Mutations in a minibinder designed against a Listeria DUF3958 family protein

A helical phenylalanine, reached from two helices of the starting binder, was the most distinctive residue of the site on the target, a DUF3958 family protein from Listeria. Around it lay a mostly helical surface of aromatic and aliphatic side chains, bordered by glutamates and lysines. The structures and outcomes described here were all computed rather than measured, so every statement about binding is a prediction.

Target sequence, possibly one domain of the protein: MNEWEKLNTQERVLLEQEDHIRQEIKQLSYIKAQYDSNLREGRNFIHECEQLFHKSDKPYFYQQAMDEFSYESRQAITYLEETEETTYREKKKMEQELNDVMHHKRKLALAAKESNL

Starting sequence of the 94-residue binder: DDDELERLRDEFEFRHDEIQDAFRRVLEDDEDPELGEKAERIFRILARFFRHAFGDPDVDPDEAERLFERFLRLIDPLFSRDGFERDLDDDRDD

Modelled complex:
Amino acid sequence: MNEWEKLNTQERVLLEQEDHIRQEIKQLSYIKAQYDSNLREGRNFIHECEQLFHKSDKPYFYQQAMDEFSYESRQAITYLEETEETTYREKKKMEQELNDVMHHKRKLALAAKESNL
Amino acid sequence: DDDELERLRDEFEFRHDEIQDAFRRVLEDDEDPELGEKAERIFRILARFFRHAFGDPDVDPDEAERLFERFLRLIDPLFSRDGFERDLDDDRDD
């Protein structure tokens, strides 16, 4: 396989991977938005339950539940944010690799043109 | 009123078992077991909290039913990642 054909194959693979990563970023953004919304509603739910059952003989139970919910919610959101950041970095890396392949193909095409003179 | 509250408690326990089984299936799928585990922990916190609230003999059954319906809607997106709608139009994002 000559170098031009190897670069064409590499370009095709990188384009497919870039499209996949772009779809992953959109899916992650959607999932994160759904988690943000649902976890906010979860805090409201715990607060409403606290108001309804204010006379409970375990007043710290609701505060402890809110603290645990807030902690686990932050861990889930942090995980999604870290996954987004990792996926964006991979997208940037693939964009650079694609740019390098296209640059190399241009140099080969120019060299081939000069040889035909 | 006591009969209505007992019915709600029975329905909650049945739904709780269904939802817990759904989380087990998500974790076995291996697509994103770390997110699934975090979602299950959040579900367990909400379920424990709601079960405690349902144990209060002074609870208004109408308010308990409203909160139970909200609980179910809160949990649905966390355990069913196939239930997330992904009508994304990437042709429009340039």

The binder met the target mainly through its second and third helices. All mutations were made in the binder. Each trial was built on and compared with the current lead, which at first was the starting design.

Trial 1. Leu35Asp replaced a leucine in the second helix that lay against target Tyr35, Tyr79 and Leu80. The calculation strongly disfavored the mutation, and it was dropped. No reliable binding arrangement was predicted for the variant. A carboxylate is costly to remove from water, and this aromatic and aliphatic patch probably offered nothing in return.

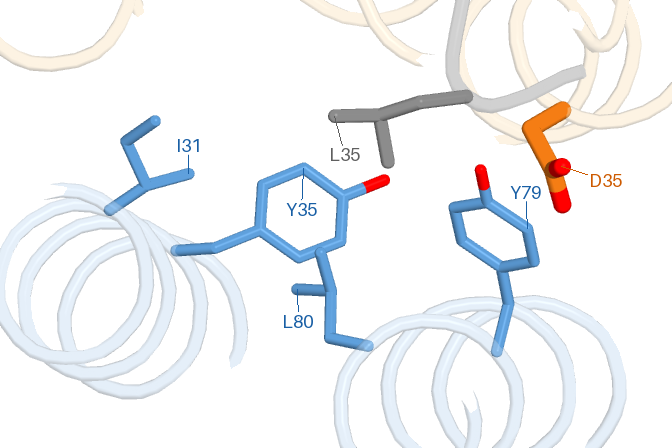
Leu35Asp is shown with target Ile31, Tyr35, Tyr79 and Leu80, with the old side chain in gray, the new one in orange and target residues in blue. Throughout, dashed lines are the polar contacts of just the one model drawn; some don't hold up in repeat predictions, and the text doesn't count them.

Trial 2. Asp90Glu lengthened an acidic side chain in the fourth helix that had no persistent contact with the target. The variant was level with the current lead by the score and was not kept. The glutamate also stayed clear of the target, as might be expected of a conservative exchange outside the interface.

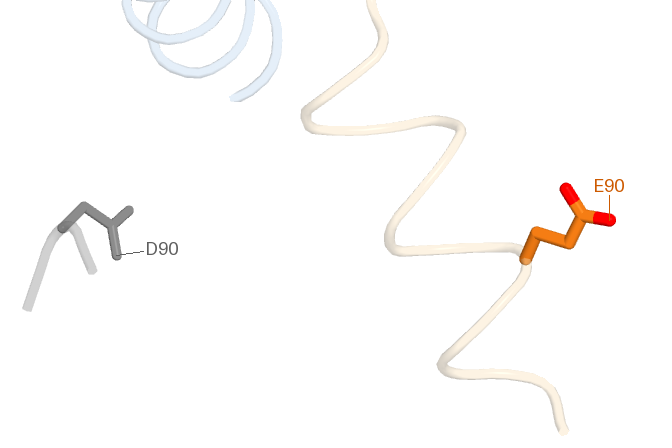
Asp90Glu is shown with the old binder laid onto the new pose and no target residue close enough to draw.

Trial 3. Arg66Val removed an arginine in the third helix that formed a salt bridge with target Glu48. The calculation had no real preference, and the arginine stayed. Valine made no lasting contact with the target. The bridge therefore seemed dispensable, perhaps because binder Arg70 also paired with Glu48 in the current lead.

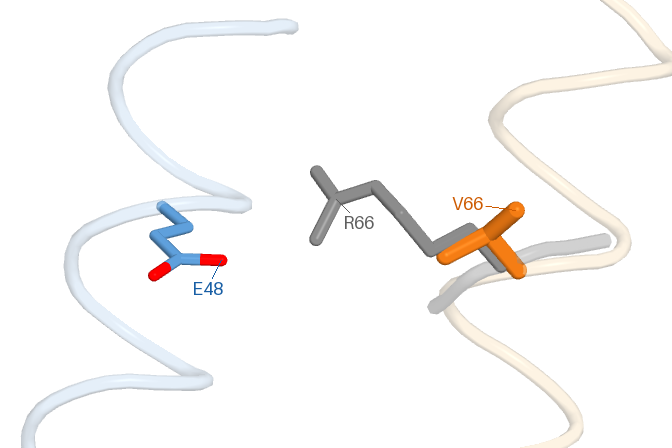
Arg66Val is shown beside target Glu48.

Trial 4. Ala53Leu enlarged a residue at the end of the second helix that touched target Phe53. This variant was superior by the score and became the current lead. Leucine retained that partner, and binder Glu63 now reached the same ring. The larger nonpolar side chain probably covered the phenylalanine more fully than a methyl group could.

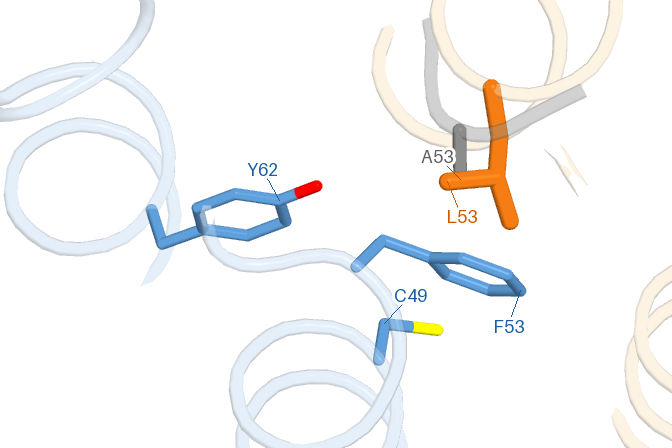
Ala53Leu is shown with target Cys49, Phe53 and Tyr62.

Trial 5. His52Glu changed the neighboring residue, a histidine that rested against target Phe61. The calculation favored the mutation, and it was carried forward. Glutamate kept the Phe61 contact and added a salt bridge to target Lys58, a plausible source of the gain. That gain came despite lost contacts with target Asn38, Phe53 and Gln75 elsewhere on the binder, and despite binder Asp58 approaching the like-charged target Asp57.

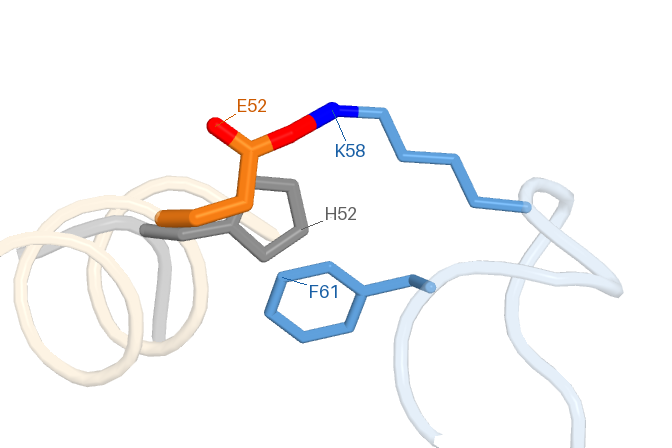
His52Glu is shown with target Lys58 and Phe61.

Trial 6. Ile45Val shortened a side chain in the middle of the second helix that touched target Glu68, Phe69 and Glu72. The variant proved superior by the score and became the current lead. Valine held Glu68 and Phe69 but gave up Glu72. Binder Lys38 regained target Gln75, binder Ile42 reached target Ser73, and binder Asp56 formed a salt bridge with target Lys55. The repulsive approach to target Asp57 disappeared, as did the bridge to target Lys58 and binder Glu63's contact with target Phe53. The smaller side chain may have let the helix settle better, although so many shifts left the cause uncertain.

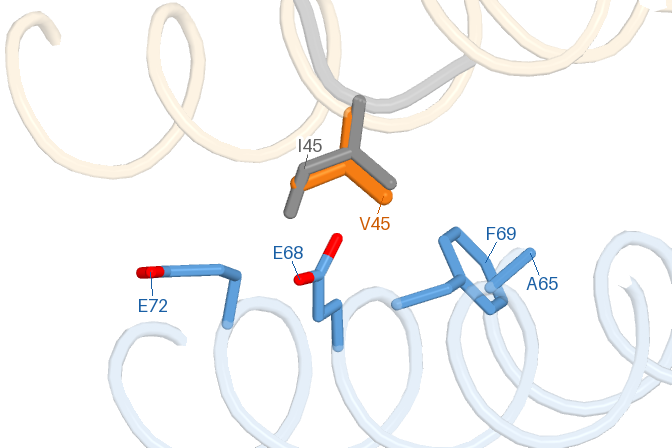
Ile45Val is shown with target Ala65, Glu68, Phe69 and Glu72.

Trial 7. Leu46Tyr put an aromatic ring in place of a second-helix leucine that contacted target Phe69. By the score the result was far inferior, and the leucine was retained. Tyrosine touched target Gly42 and Phe45 as well as Phe69, but binder Ile42 lost target Ser73 and binder Leu53 lost target Cys49. In this version of the binder, the ring may have been too bulky to fit without disturbing the rest of the helix.

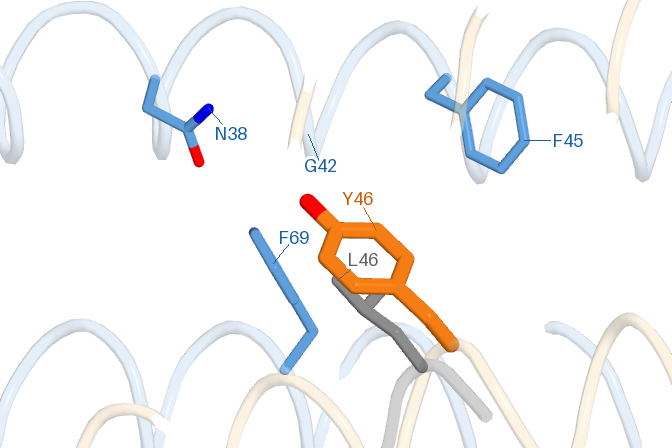
Leu46Tyr is shown with target Asn38, Gly42, Phe45 and Phe69.

Trial 8. Val45Asn exchanged the valine lying against target Glu68 and Phe69 for an amide of similar size. It was heavily disfavored by the calculation and discarded. The variant could not be placed on the target with confidence. Since both isoleucine and valine had been accommodated, the position appeared to need a nonpolar surface facing Phe69. Asparagine's poor helix propensity may also have contributed.

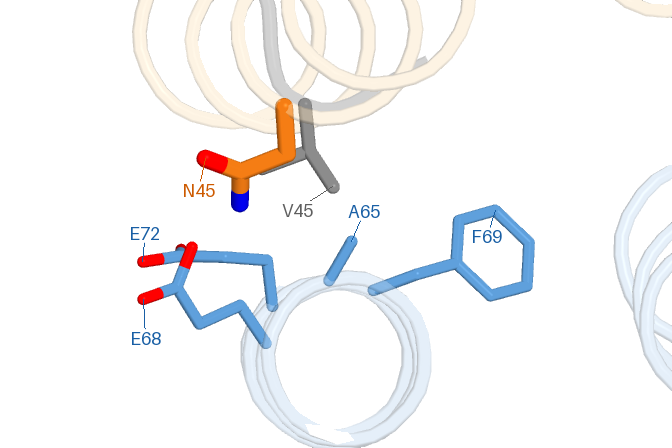
Val45Asn is shown with target Ala65, Glu68, Phe69 and Glu72.

Trial 9. Phe71Ile altered a third-helix residue that only grazed target Phe45. The variant was inferior by the score and was set aside. Isoleucine made firmer contact with Phe45, but binder Phe50 lost that ring, and the salt bridges from binder Asp56 to target Lys55 and from binder Arg66 to target Glu48 were gone. The phenylalanine may have mattered chiefly as a support for neighboring binder side chains.

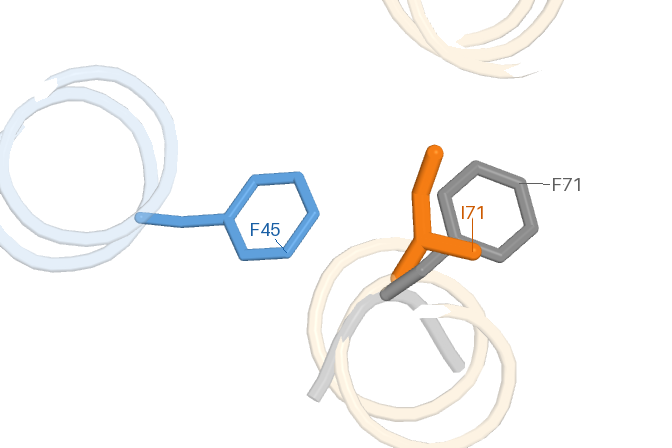
Phe71Ile is shown beside target Phe45.

Trial 10. Ile42Ala and Arg48His were introduced together in the second helix. The isoleucine had touched target Tyr35, Phe69, Glu72 and Ser73, and the arginine had formed a salt bridge with target Glu68. The calculation strongly disfavored the pair, and neither was kept. Alanine reached only Phe69 and Glu72, while histidine had no stable partner on the target. New contacts from binder Ala39 and Phe43 to target Tyr35, Asn38 and Leu39 evidently did not compensate. Poorer packing, the missing charge pair or both could have been responsible.

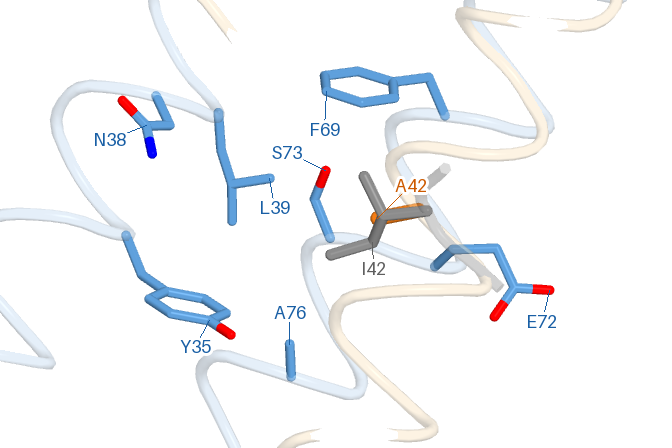
Ile42Ala is shown with target Tyr35, Asn38, Leu39, Phe69, Glu72, Ser73 and Ala76.

Trial 11. Phe49Ala and Glu63Asp shortened side chains in the second and third helices, respectively. The phenylalanine had lain among target Phe45, Ile46, Cys49, Phe61, Tyr62 and Ala65, whereas the glutamate only brushed target Leu52 and Phe53. The double mutant was favored by the calculation and became the current lead. Ala49 made a backbone hydrogen bond with target Tyr62, and Asp63 rested against target Leu52. Binder Val45 gained target Ala65 and binder Leu46 gained target Phe45 and Ile46, although the Lys55 salt bridge and some contacts with Phe53 on the target were lost. Removing the ring may have let the second helix sit closer, but neither mutation was tested alone.

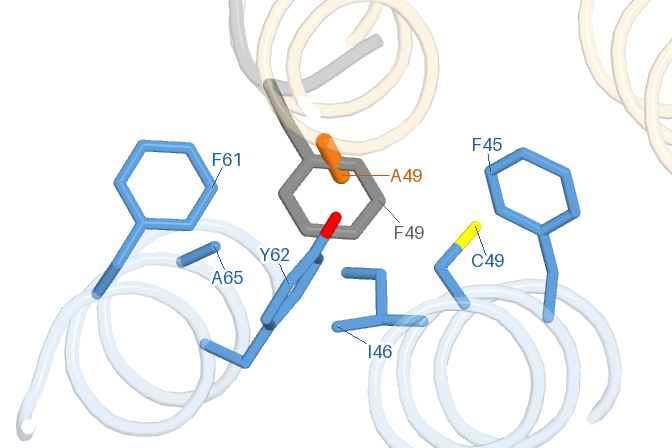
Phe49Ala is shown with target Phe45, Ile46, Cys49, Phe61, Tyr62 and Ala65.

Trial 12. Leu46Tyr was tried again, with the leucine now touching target Phe45, Ile46 and Phe69. This time the variant was comparable to the current lead by the score, and it was not adopted. Tyrosine kept those partners, added target Gly42 and hydrogen-bonded to the side chain and backbone of target Asn38. Meanwhile binder Ile42 traded target Tyr35, Phe69 and Ser73 for Leu39. The contrast with trial 7 suggested that the intervening pair of mutations had made room for the ring, plausibly through the smaller residue at binder position 49.

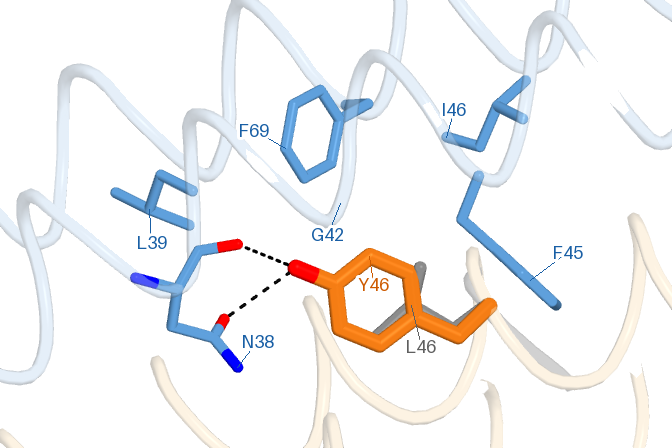
Leu46Tyr is shown with target Asn38, Leu39, Gly42, Phe45, Ile46 and Phe69.

Trial 13. Glu6Arg reversed the charge of a first-helix residue that did not engage the target. The calculation was indifferent, and the glutamate remained. Arginine found no partner either, probably because the position lay too far from the interface.

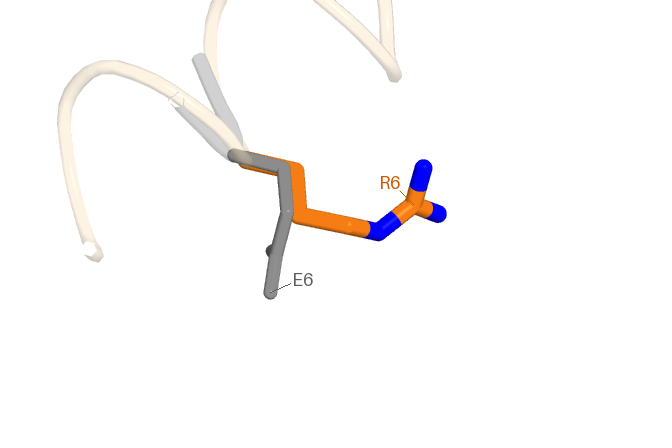
Glu6Arg is shown with no target residue near enough to draw.

Trial 14. Arg70Thr replaced a third-helix arginine that lay against target Phe45 and formed a salt bridge with target Glu48. The score was essentially unchanged, so the mutation was not kept. Threonine preserved the Phe45 contact without the bridge. Together with trial 3, this suggested that either arginine facing Glu48 could be spared singly, though the loss of both was not tested.

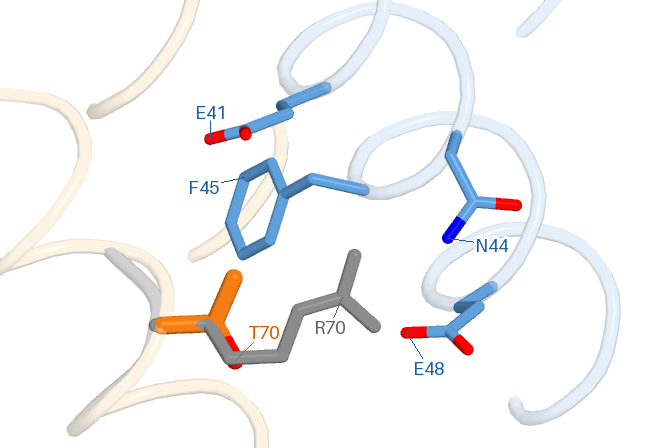
Arg70Thr is shown with target Glu41, Asn44, Phe45 and Glu48.

Trial 15. Pro77Leu changed a third-helix proline that touched target Asn38. The calculation rated the two designs about equally, and the proline stayed. Leucine spread across target Gln34, Ser37 and Asn38, and binder Leu74 and Leu78 also reached Asn38. Binder Arg48 gained target Phe61, but binder Leu53 lost target Phe53. Covering a polar surface with leucine probably offered little, or the gains and the loss canceled.

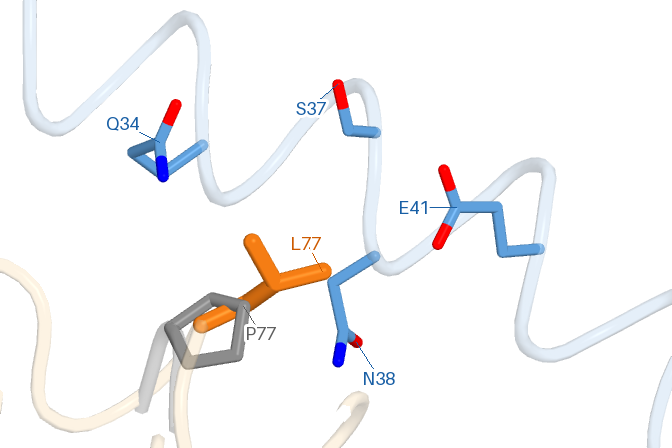
Pro77Leu is shown with target Gln34, Ser37, Asn38 and Glu41.

Trial 16. Leu67Ala truncated a third-helix leucine in contact with target Phe45, Glu48, Cys49 and Leu52. The variant was neither superior nor inferior by the score and was not carried forward. Alanine only skimmed Phe45, Glu48 and Leu52. Binder Leu53 moved onto target Leu52, binder Arg70 lay against target Glu48, and binder Arg81 hydrogen-bonded to target Gln27. These adjustments may have offset the lost nonpolar surface.

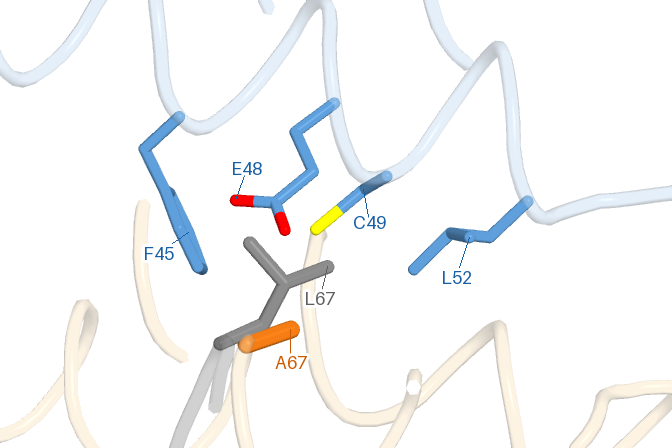
Leu67Ala is shown with target Phe45, Glu48, Cys49 and Leu52.

Trial 17. Asp58Glu extended an acidic residue, in the loop after the second helix, that lacked a consistent target contact. The calculation showed no clear difference, and the aspartate was retained. Glutamate came just within reach of target His54, a contact presumably too marginal to matter.

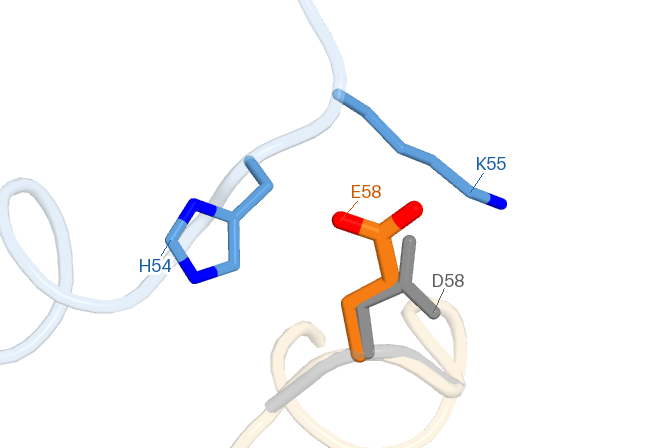
Asp58Glu is shown with target His54 and Lys55.

The best design overall was the one from trial 11, which carried Ile45Val, Phe49Ala, His52Glu, Ala53Leu and Glu63Asp. It was far superior to the starting design by the score, and its interface was predicted with confidence.

Final binder sequence: DDDELERLRDEFEFRHDEIQDAFRRVLEDDEDPELGEKAERIFRVLARAFRELFGDPDVDPDDAERLFERFLRLIDPLFSRDGFERDLDDDRDD

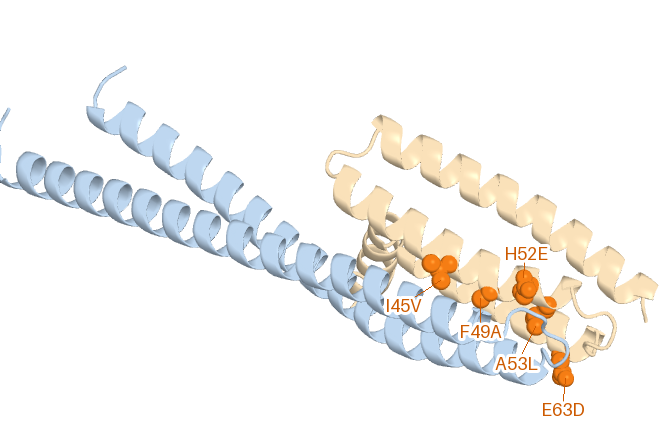
The whole final complex is shown with the target in pale blue, the binder in pale orange and the side chains that differ from the start as orange spheres.

The predictions favored a binder whose second helix laid nonpolar side chains of moderate size along the target's aromatic residues. These were Leu35 against target Tyr35, Tyr79 and Leu80, Val45 and Leu46 against target Phe69, and Leu53 against target Phe53. A small Ala49, tested only together with Asp63, suited the region near target Tyr62. Binder Ile42 and Arg48, facing target Phe69 and Glu68, were best preserved, although they were changed only as a pair. Glutamate was preferred to histidine at binder position 52, near target Lys58.

The third helix covered target Phe45 through Leu67, Arg70, Phe71 and Leu74. The calculation preferred phenylalanine to isoleucine at binder position 71, but tolerated single replacements at 66, 67, 70 and 77. The changes to avoid were an acidic residue at binder position 35, a polar amide at 45, and tyrosine at 46 while Phe49 and Glu63 were still present. Additional contacts alone did not ensure better predicted binding, and the mutations tried outside the interface made no appreciable difference.